The target is a bacterial DUF488 domain-containing protein.

Target sequence: MQSIAMIRIKRTYDPPARTDGRRFLVERLWPRGVKKEEMEMHAWIKEVAPSTPLRQWYGHEPERWPEFRRRYEKELSENEAAWAPILEAARKGPITLLFSARDTERNSAVVLRDFLERRVSRTKRIETKASRRGSSSAVHARGRTAMVSKGHHSARH

Starting minibinder sequence: MPTLAEFEAEYERYREEFKTADVAGLIRIYNEANALYFAVKDQAAELGDPELKELAEKIDTFLENIQKILEAAE

The predicted pose of the binder on its target:
Amino acid sequence: MQSIAMIRIKRTYDPPARTDGRRFLVERLWPRGVKKEEMEMHAWIKEVAPSTPLRQWYGHEPERWPEFRRRYEKELSENEAAWAPILEAARKGPITLLFSARDTERNSAVVLRDFLERRVSRTKRIETKASRRGSSSAVHARGRTAMVSKGHHSARH
Amino acid sequence: MPTLAEFEAEYERYREEFKTADVAGLIRIYNEANALYFAVKDQAAELGDPELKELAEKIDTFLENIQKILEAAE
């Protein structure tokens, strides 16, 4: 079975699942109503969230979605330091990006997931070439996600 | 164990800081006051104290207002 990096998105208010892998909160503001000690997450990476001016301009207006996506992608392209750890984790195993918005189809996590998915594929092809050249062993074009078994128990209470 | 008066003083401090906060300050106030909200809410529930419950509701409204400022479109 081929192990491919899987990047999920999930509202912070939905229950954790073992299939979530490493969970990253990618919001600038802490989700209302969630205790910090009850948030099951690997890291809170505030710096990857859209800038405050962009968030305020978007205001969750659907007509602004195409331009929001374009501007946020530009911010991401200029902020590799913020998302590099998330991309590294995605190459090692499943991850979940946690967001707070009510609109599950038009939010920053959707943009970030799509952005990272394109970059996971690029690096996967590069690693396959390097592995093939460096070892003379036959190597499959598999990510290393299945090798990082990161199942901490998801107990809450 | 904080008293009602101590919780109220901490809340009033955030309200004062709010009056002159820039965007970074509003984000800090929001994230910190969220922790205060839960501390007050938990103690209100544990003691059955209506004054603490009322304070938790005030903090909740305060947090909602800050979030609207930071995430609302102009």

All structures and outcomes here were computed rather than measured, with each effect judged by comparing predicted interfaces.

## Variant 1

Changing tyrosine 30 and asparagine 34 to tryptophan, both in binder helix 2, scored far below the starting design. Tyr30 had rested against target Leu29, Trp30 and Arg32 and hydrogen-bonded to the Trp30 backbone, while Asn34 only grazed that loop. No reliable pose emerged, perhaps because two bulky rings a turn apart crowded it.

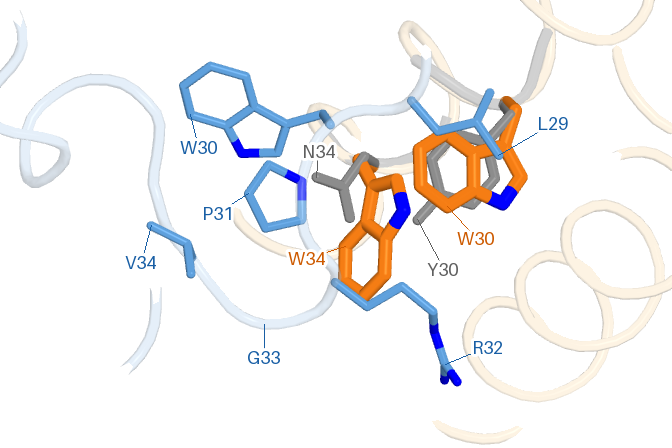
Tryptophans 30 and 34, overlaid on the earlier pose by target Leu29 to Val34, with old side chains gray, new ones orange and target residues blue. Throughout, dashed lines are the polar contacts of just the one model drawn; the text goes by what most predictions agree on, which may be fewer bonds.

## Variant 2

Asparagine 31 to threonine, with glutamate 71 to tryptophan in helix 3, scored below the running best, still the starting design. The shorter threonine lost Asn31's hydrogen bond to the target's Trp30 backbone and its contact with Trp44. Trp71 lay against target Arg28, Leu29 and Arg55 but gave up the Arg55 salt bridge. Either loss could have mattered.

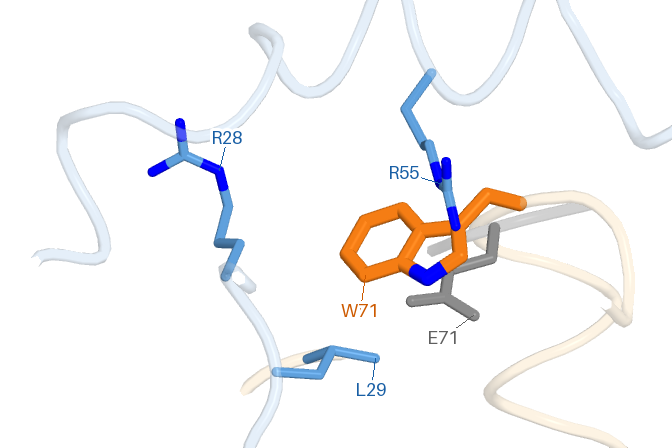
Glutamate 71 to tryptophan, with target Arg28, Leu29 and Arg55.

## Variant 3

Aspartate 60 to arginine, in helix 3, scored below the running best. Asp60 had formed a salt bridge with target Arg32, whereas arginine found no stable partner, plausibly because like charges repel. A new hydrogen bond from binder Gln67 to Arg32 apparently did not compensate.

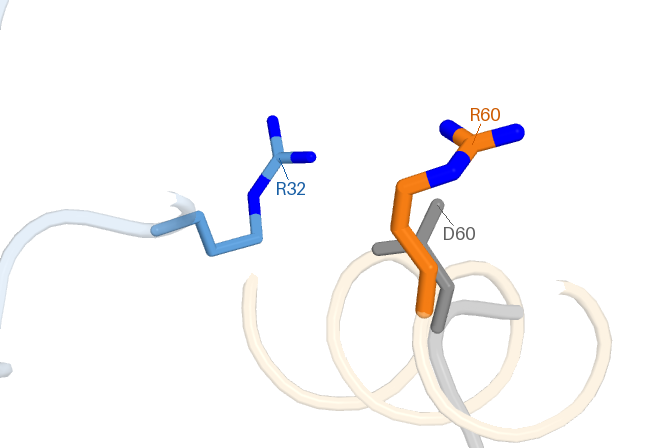
Aspartate 60 to arginine, with target Arg32.

## Variant 4

With leucine 70 changed to glutamate, the design scored below the running best. Glu70 still touched target Leu29 and gained a salt bridge to Arg55, but binder Glu71 lost its hold on both. The bridge had merely moved, and a charged group probably suited Leu29 less than leucine did.

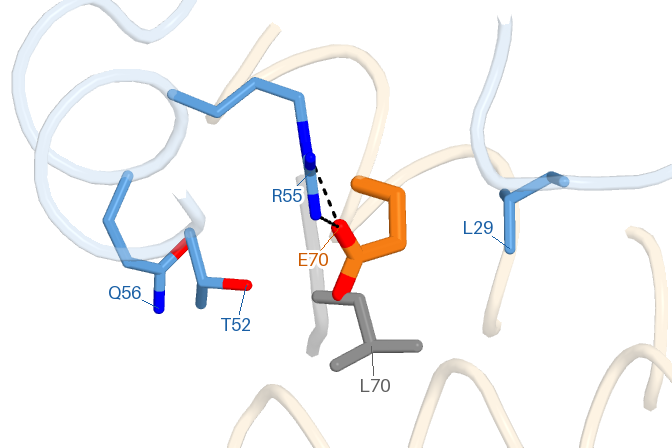
Leucine 70 to glutamate, with target Leu29, Thr52, Arg55 and Gln56.

## Variant 5

Tyrosine 30 to phenylalanine, leucine 70 to arginine and glutamate 71 to arginine together scored below the running best. The binder docked differently, with Phe30 against target Glu40, Arg70 salt-bridged to it and Arg71 disengaged. Losing the tyrosine hydroxyl or bringing positive charge toward target Arg55 may have disfavored the original pose.

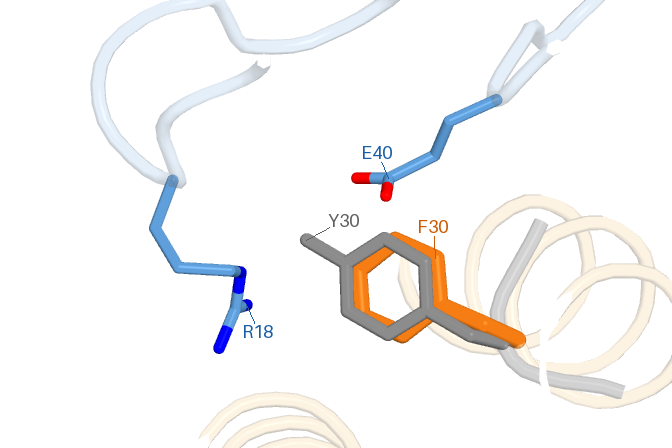
Tyrosine 30 to phenylalanine, with target Arg18 and Glu40 and the old binder overlaid on the new pose.

## Variant 6

Glutamate 64 to glutamine, leucine 70 to lysine and glutamate 74 to proline scored far below the running best. Glu64 had touched target Arg32 and Leu70 had touched Leu29, while the terminal Glu74 had no regular partner. The variant could not be placed with confidence. Another charge at position 70 was a possible cause, though not an isolated one.

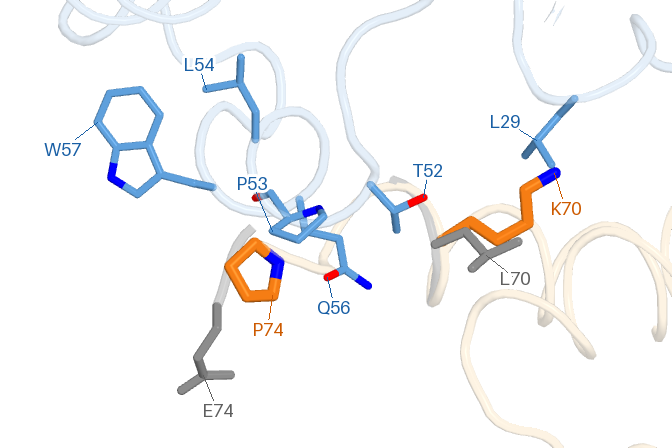
Leucine 70 to lysine and glutamate 74 to proline, overlaid on the earlier pose near target Leu29, Thr52 and Gln56.

## Variant 7

Glutamate 64 to phenylalanine scored about level with the running best and was not kept. The ring leaned on target Arg32 as the glutamate had. No salt bridge had been there to lose, which may explain the tolerance.

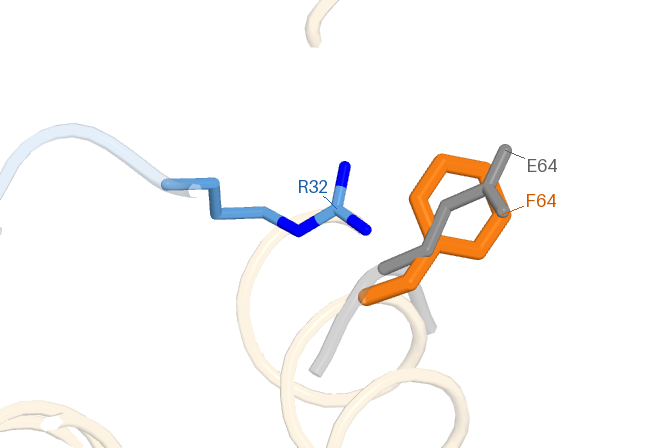
Glutamate 64 to phenylalanine, with target Arg32.

## Variant 8

Combining tyrosine 30 to tryptophan, aspartate 60 to tyrosine and isoleucine 69 to threonine scored far below the running best. The original residues had bonded to the target's Trp30 backbone, Arg32 and Gln56, respectively. With no dependable pose, the loss could not be apportioned, although tyrosine could not supply Asp60's charge.

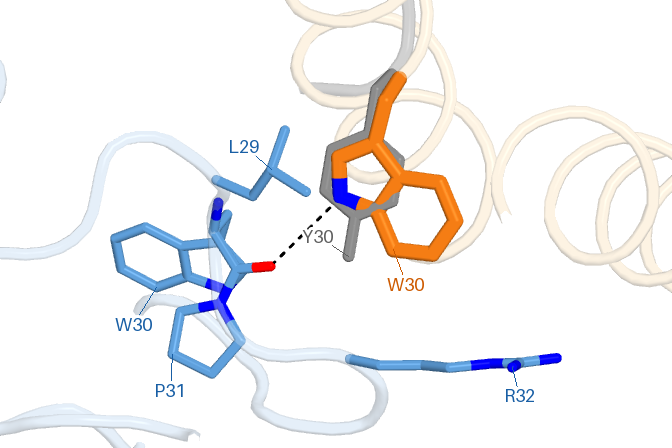
Tyrosine 30 to tryptophan, with target Leu29 to Arg32.

## Variant 9

Asparagine 31 to methionine plus isoleucine 69 to valine scored far below the running best, and docking became uncertain. Ile69 had bonded to target Gln56 through its backbone, which valine shares. Suspicion therefore fell more on methionine, which lacks the amide that had engaged the target's Trp30 backbone.

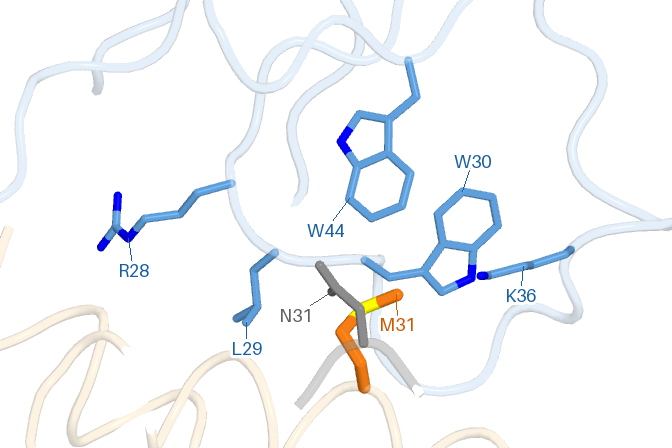
Asparagine 31 to methionine, with target Arg28, Leu29, Trp30 and Trp44.

## Variant 10

Phenylalanine 38 to tryptophan, in helix 2, scored above the running best and replaced it. Tryptophan preserved the packing along target Gly33, Val34 and Lys35 and added a hydrogen bond to the Val34 backbone. A broader ring carrying an NH donor probably suited this exposed stretch of main chain.

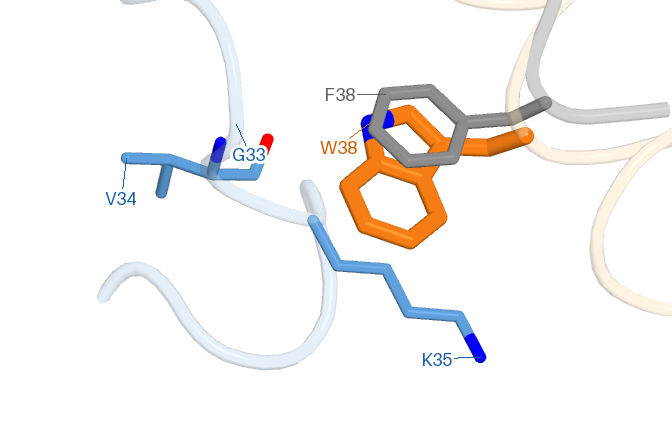
Phenylalanine 38 to tryptophan, with target Gly33, Val34 and Lys35.

## Variant 11

Alanine 24 to glutamate and glutamate 64 to aspartate scored above the running best, and both were carried forward. The shorter Asp64 turned simple contact with target Arg32 into a salt bridge, and binder Leu63 closed in on the same arginine. The backbone bond to target Gln56 passed from Ile69 to Ala72, while contacts from Ile27 to target Arg28 and Glu71 to Leu29 lapsed. Glu24 had no consistent partner, making Asp64 the likelier, but unproven, contributor.

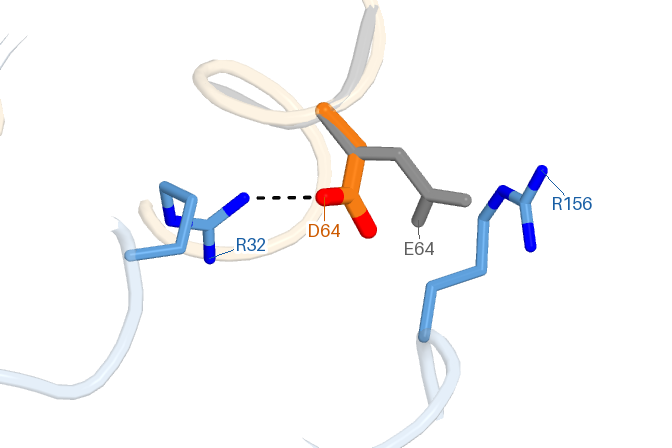
Glutamate 64 to aspartate, with target Arg32 and Arg156 and the old binder overlaid on the new pose.

## Variant 12

On its own, asparagine 31 to isoleucine scored far below the running best. Asn31 had by now been hydrogen-bonding to the backbone of both target Arg28 and Trp30, beside Trp44. Isoleucine's side chain can make neither bond, and no convincing pose remained, suggesting that the amide anchored the interface.

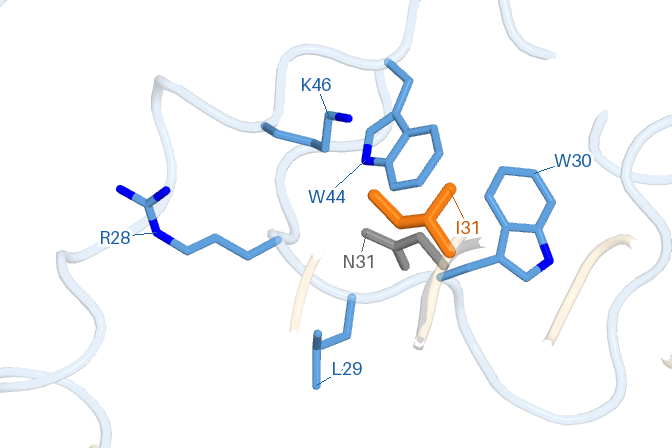
Asparagine 31 to isoleucine, overlaid on the earlier pose near target Arg28, Trp30 and Trp44.

## Variant 13

Aspartate 60 to leucine, glutamine 67 to valine and glutamate 74 to aspartate scored far below the running best. Leu60 lost the salt bridge and backbone hydrogen bond to target Arg32, and binder Leu63 also let go. Val67 only brushed Arg32, and Asp74 lost a marginal contact with target Gln56. Stripping Arg32 of partners was the likeliest cost.

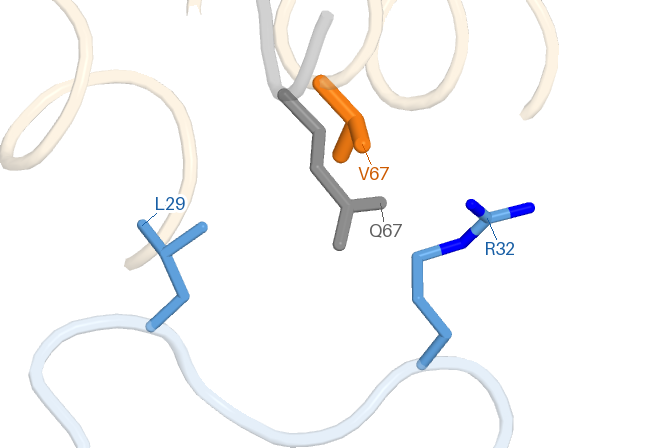
Glutamine 67 to valine, with target Leu29 and Arg32.

## Variant 14

Valine 23 to isoleucine, alanine 73 to leucine and glutamate 74 to tryptophan scored above the running best, and all were kept. The pose shifted. Where Glu74 had scarcely reached the target, Trp74 lay against Arg28, Leu29, Thr52 and Arg55, hydrogen-bonding to Thr52 and, through backbone, to Arg55. Leu73 took over backbone bonding to target Gln56 from Leu70 and Ala72. Ile23 drew back from Thr52, which gained a hydrogen bond from binder Glu24. The large ring plausibly helped most, but was not tested alone.

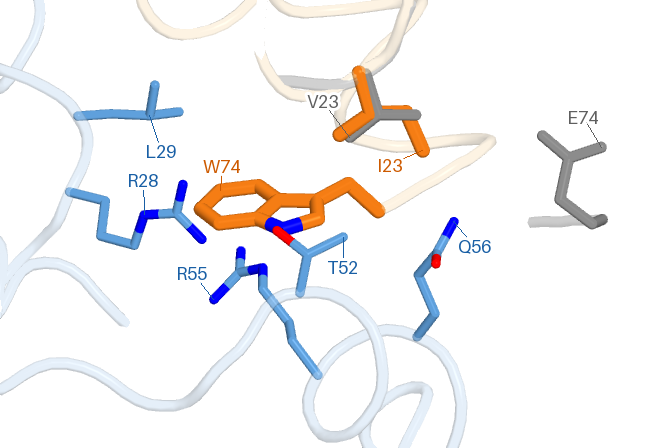
Glutamate 74 to tryptophan and valine 23 to isoleucine, with target Arg28, Leu29, Thr52, Arg55 and Gln56 and the old binder overlaid on the new pose.

## Variant 15

Glutamate 24 to alanine, isoleucine 27 to glutamate and asparagine 31 to alanine scored far below the running best. These removed the carboxylate serving target Arg28 and Thr52, the hydrophobic contact with Leu29 and the backbone-binding amide. No credible pose was found, as when Asn31 alone was replaced.

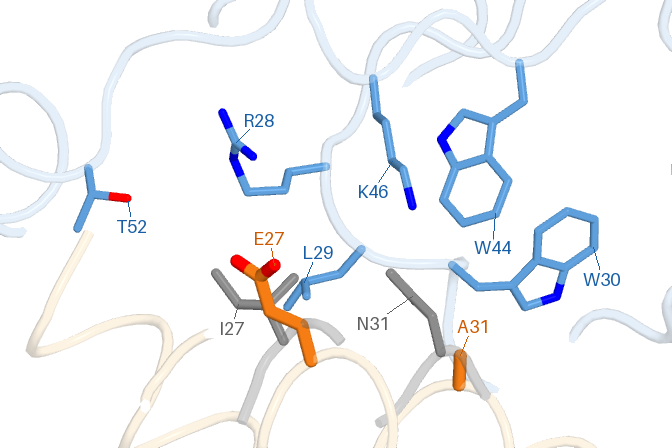
Asparagine 31 to alanine and isoleucine 27 to glutamate, with target Arg28, Leu29, Trp30, Trp44 and Thr52.

## Variant 16

Tyrosine 30 to tryptophan with leucine 63 to tryptophan scored below the running best. Position 30 kept its contacts with target Leu29, Arg32 and the Trp30 backbone, and position 63 still met Arg32. Tryptophan could thus fit at 30, but added no partners. Binder Trp74 lost its hydrogen bond to target Thr52; otherwise the contacts explained little.

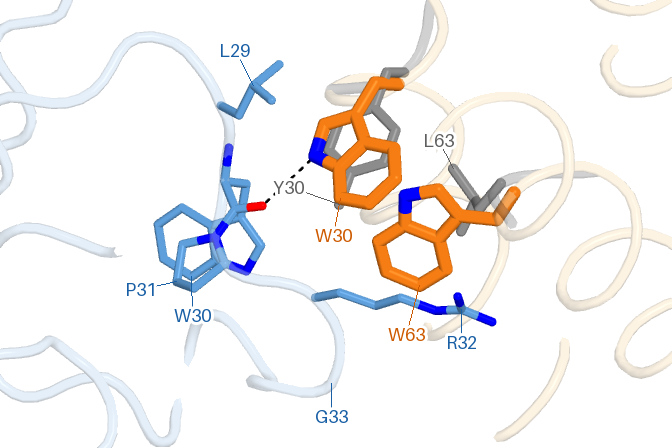
Tryptophans 30 and 63, with target Leu29 to Gly33.

## Variant 17

Lysine 58 to alanine, aspartate 60 to asparagine and glutamine 67 to tyrosine scored roughly even with the running best and were not adopted. Position 58 stayed clear of the target. Asn60 replaced the salt bridge to target Arg32 with a hydrogen bond, while Tyr67 traded its hydrogen bond for packing against Leu29 and Arg32. Gains and losses may have cancelled.

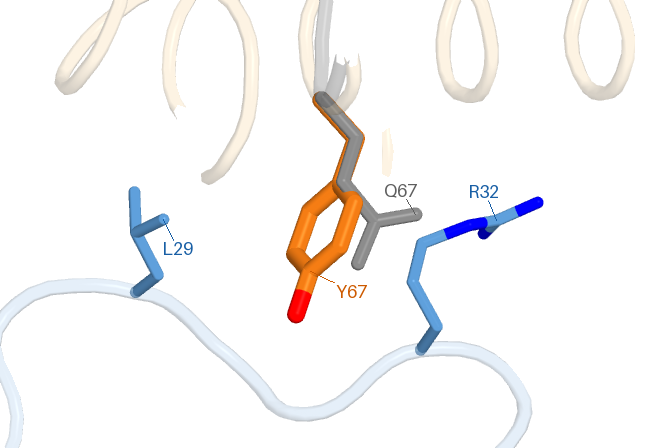
Glutamine 67 to tyrosine, with target Leu29 and Arg32.

## What the target wants

The best design was variant 14, which carried Ile23, Glu24, Trp38, Asp64, Leu73 and Trp74 and scored far above the start, with a confidently predicted interface.

Final sequence: MPTLAEFEAEYERYREEFKTADIEGLIRIYNEANALYWAVKDQAAELGDPELKELAEKIDTFLDNIQKILEALW

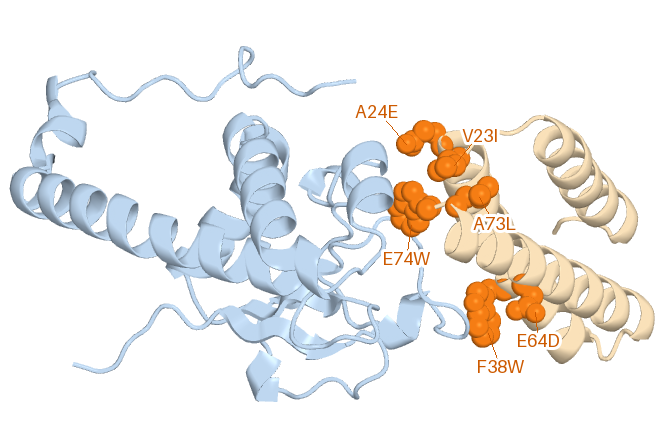
The final complex, with the target pale blue, the binder pale orange and side chains differing from the start as orange spheres.

The predictions favored a binder that gripped the target's loop from Arg28 to Lys35. Along helix 2, that meant asparagine at 31 and tyrosine at 30 to bond with the loop's backbone, and tryptophan at 38 to cover Gly33 to Lys35, though its extra hydrogen bond did not persist in the final model.

The target's basic residues were best met by acids: Glu24 at Arg28, Asp42 at Lys35, and Asp60 and Asp64 at Arg32, supported by Leu63 and Gln67. Hydrophobic Ile27 and Leu70 covered target Leu29, and the terminal Trp74 extended the interface to Thr52 and Arg55.

The predictions argued against replacing Asn31, putting charge at 70, or placing a positive or hydrophobic residue at 60. Extra bulk at 30, 34 and 63, tried only in combinations, never helped.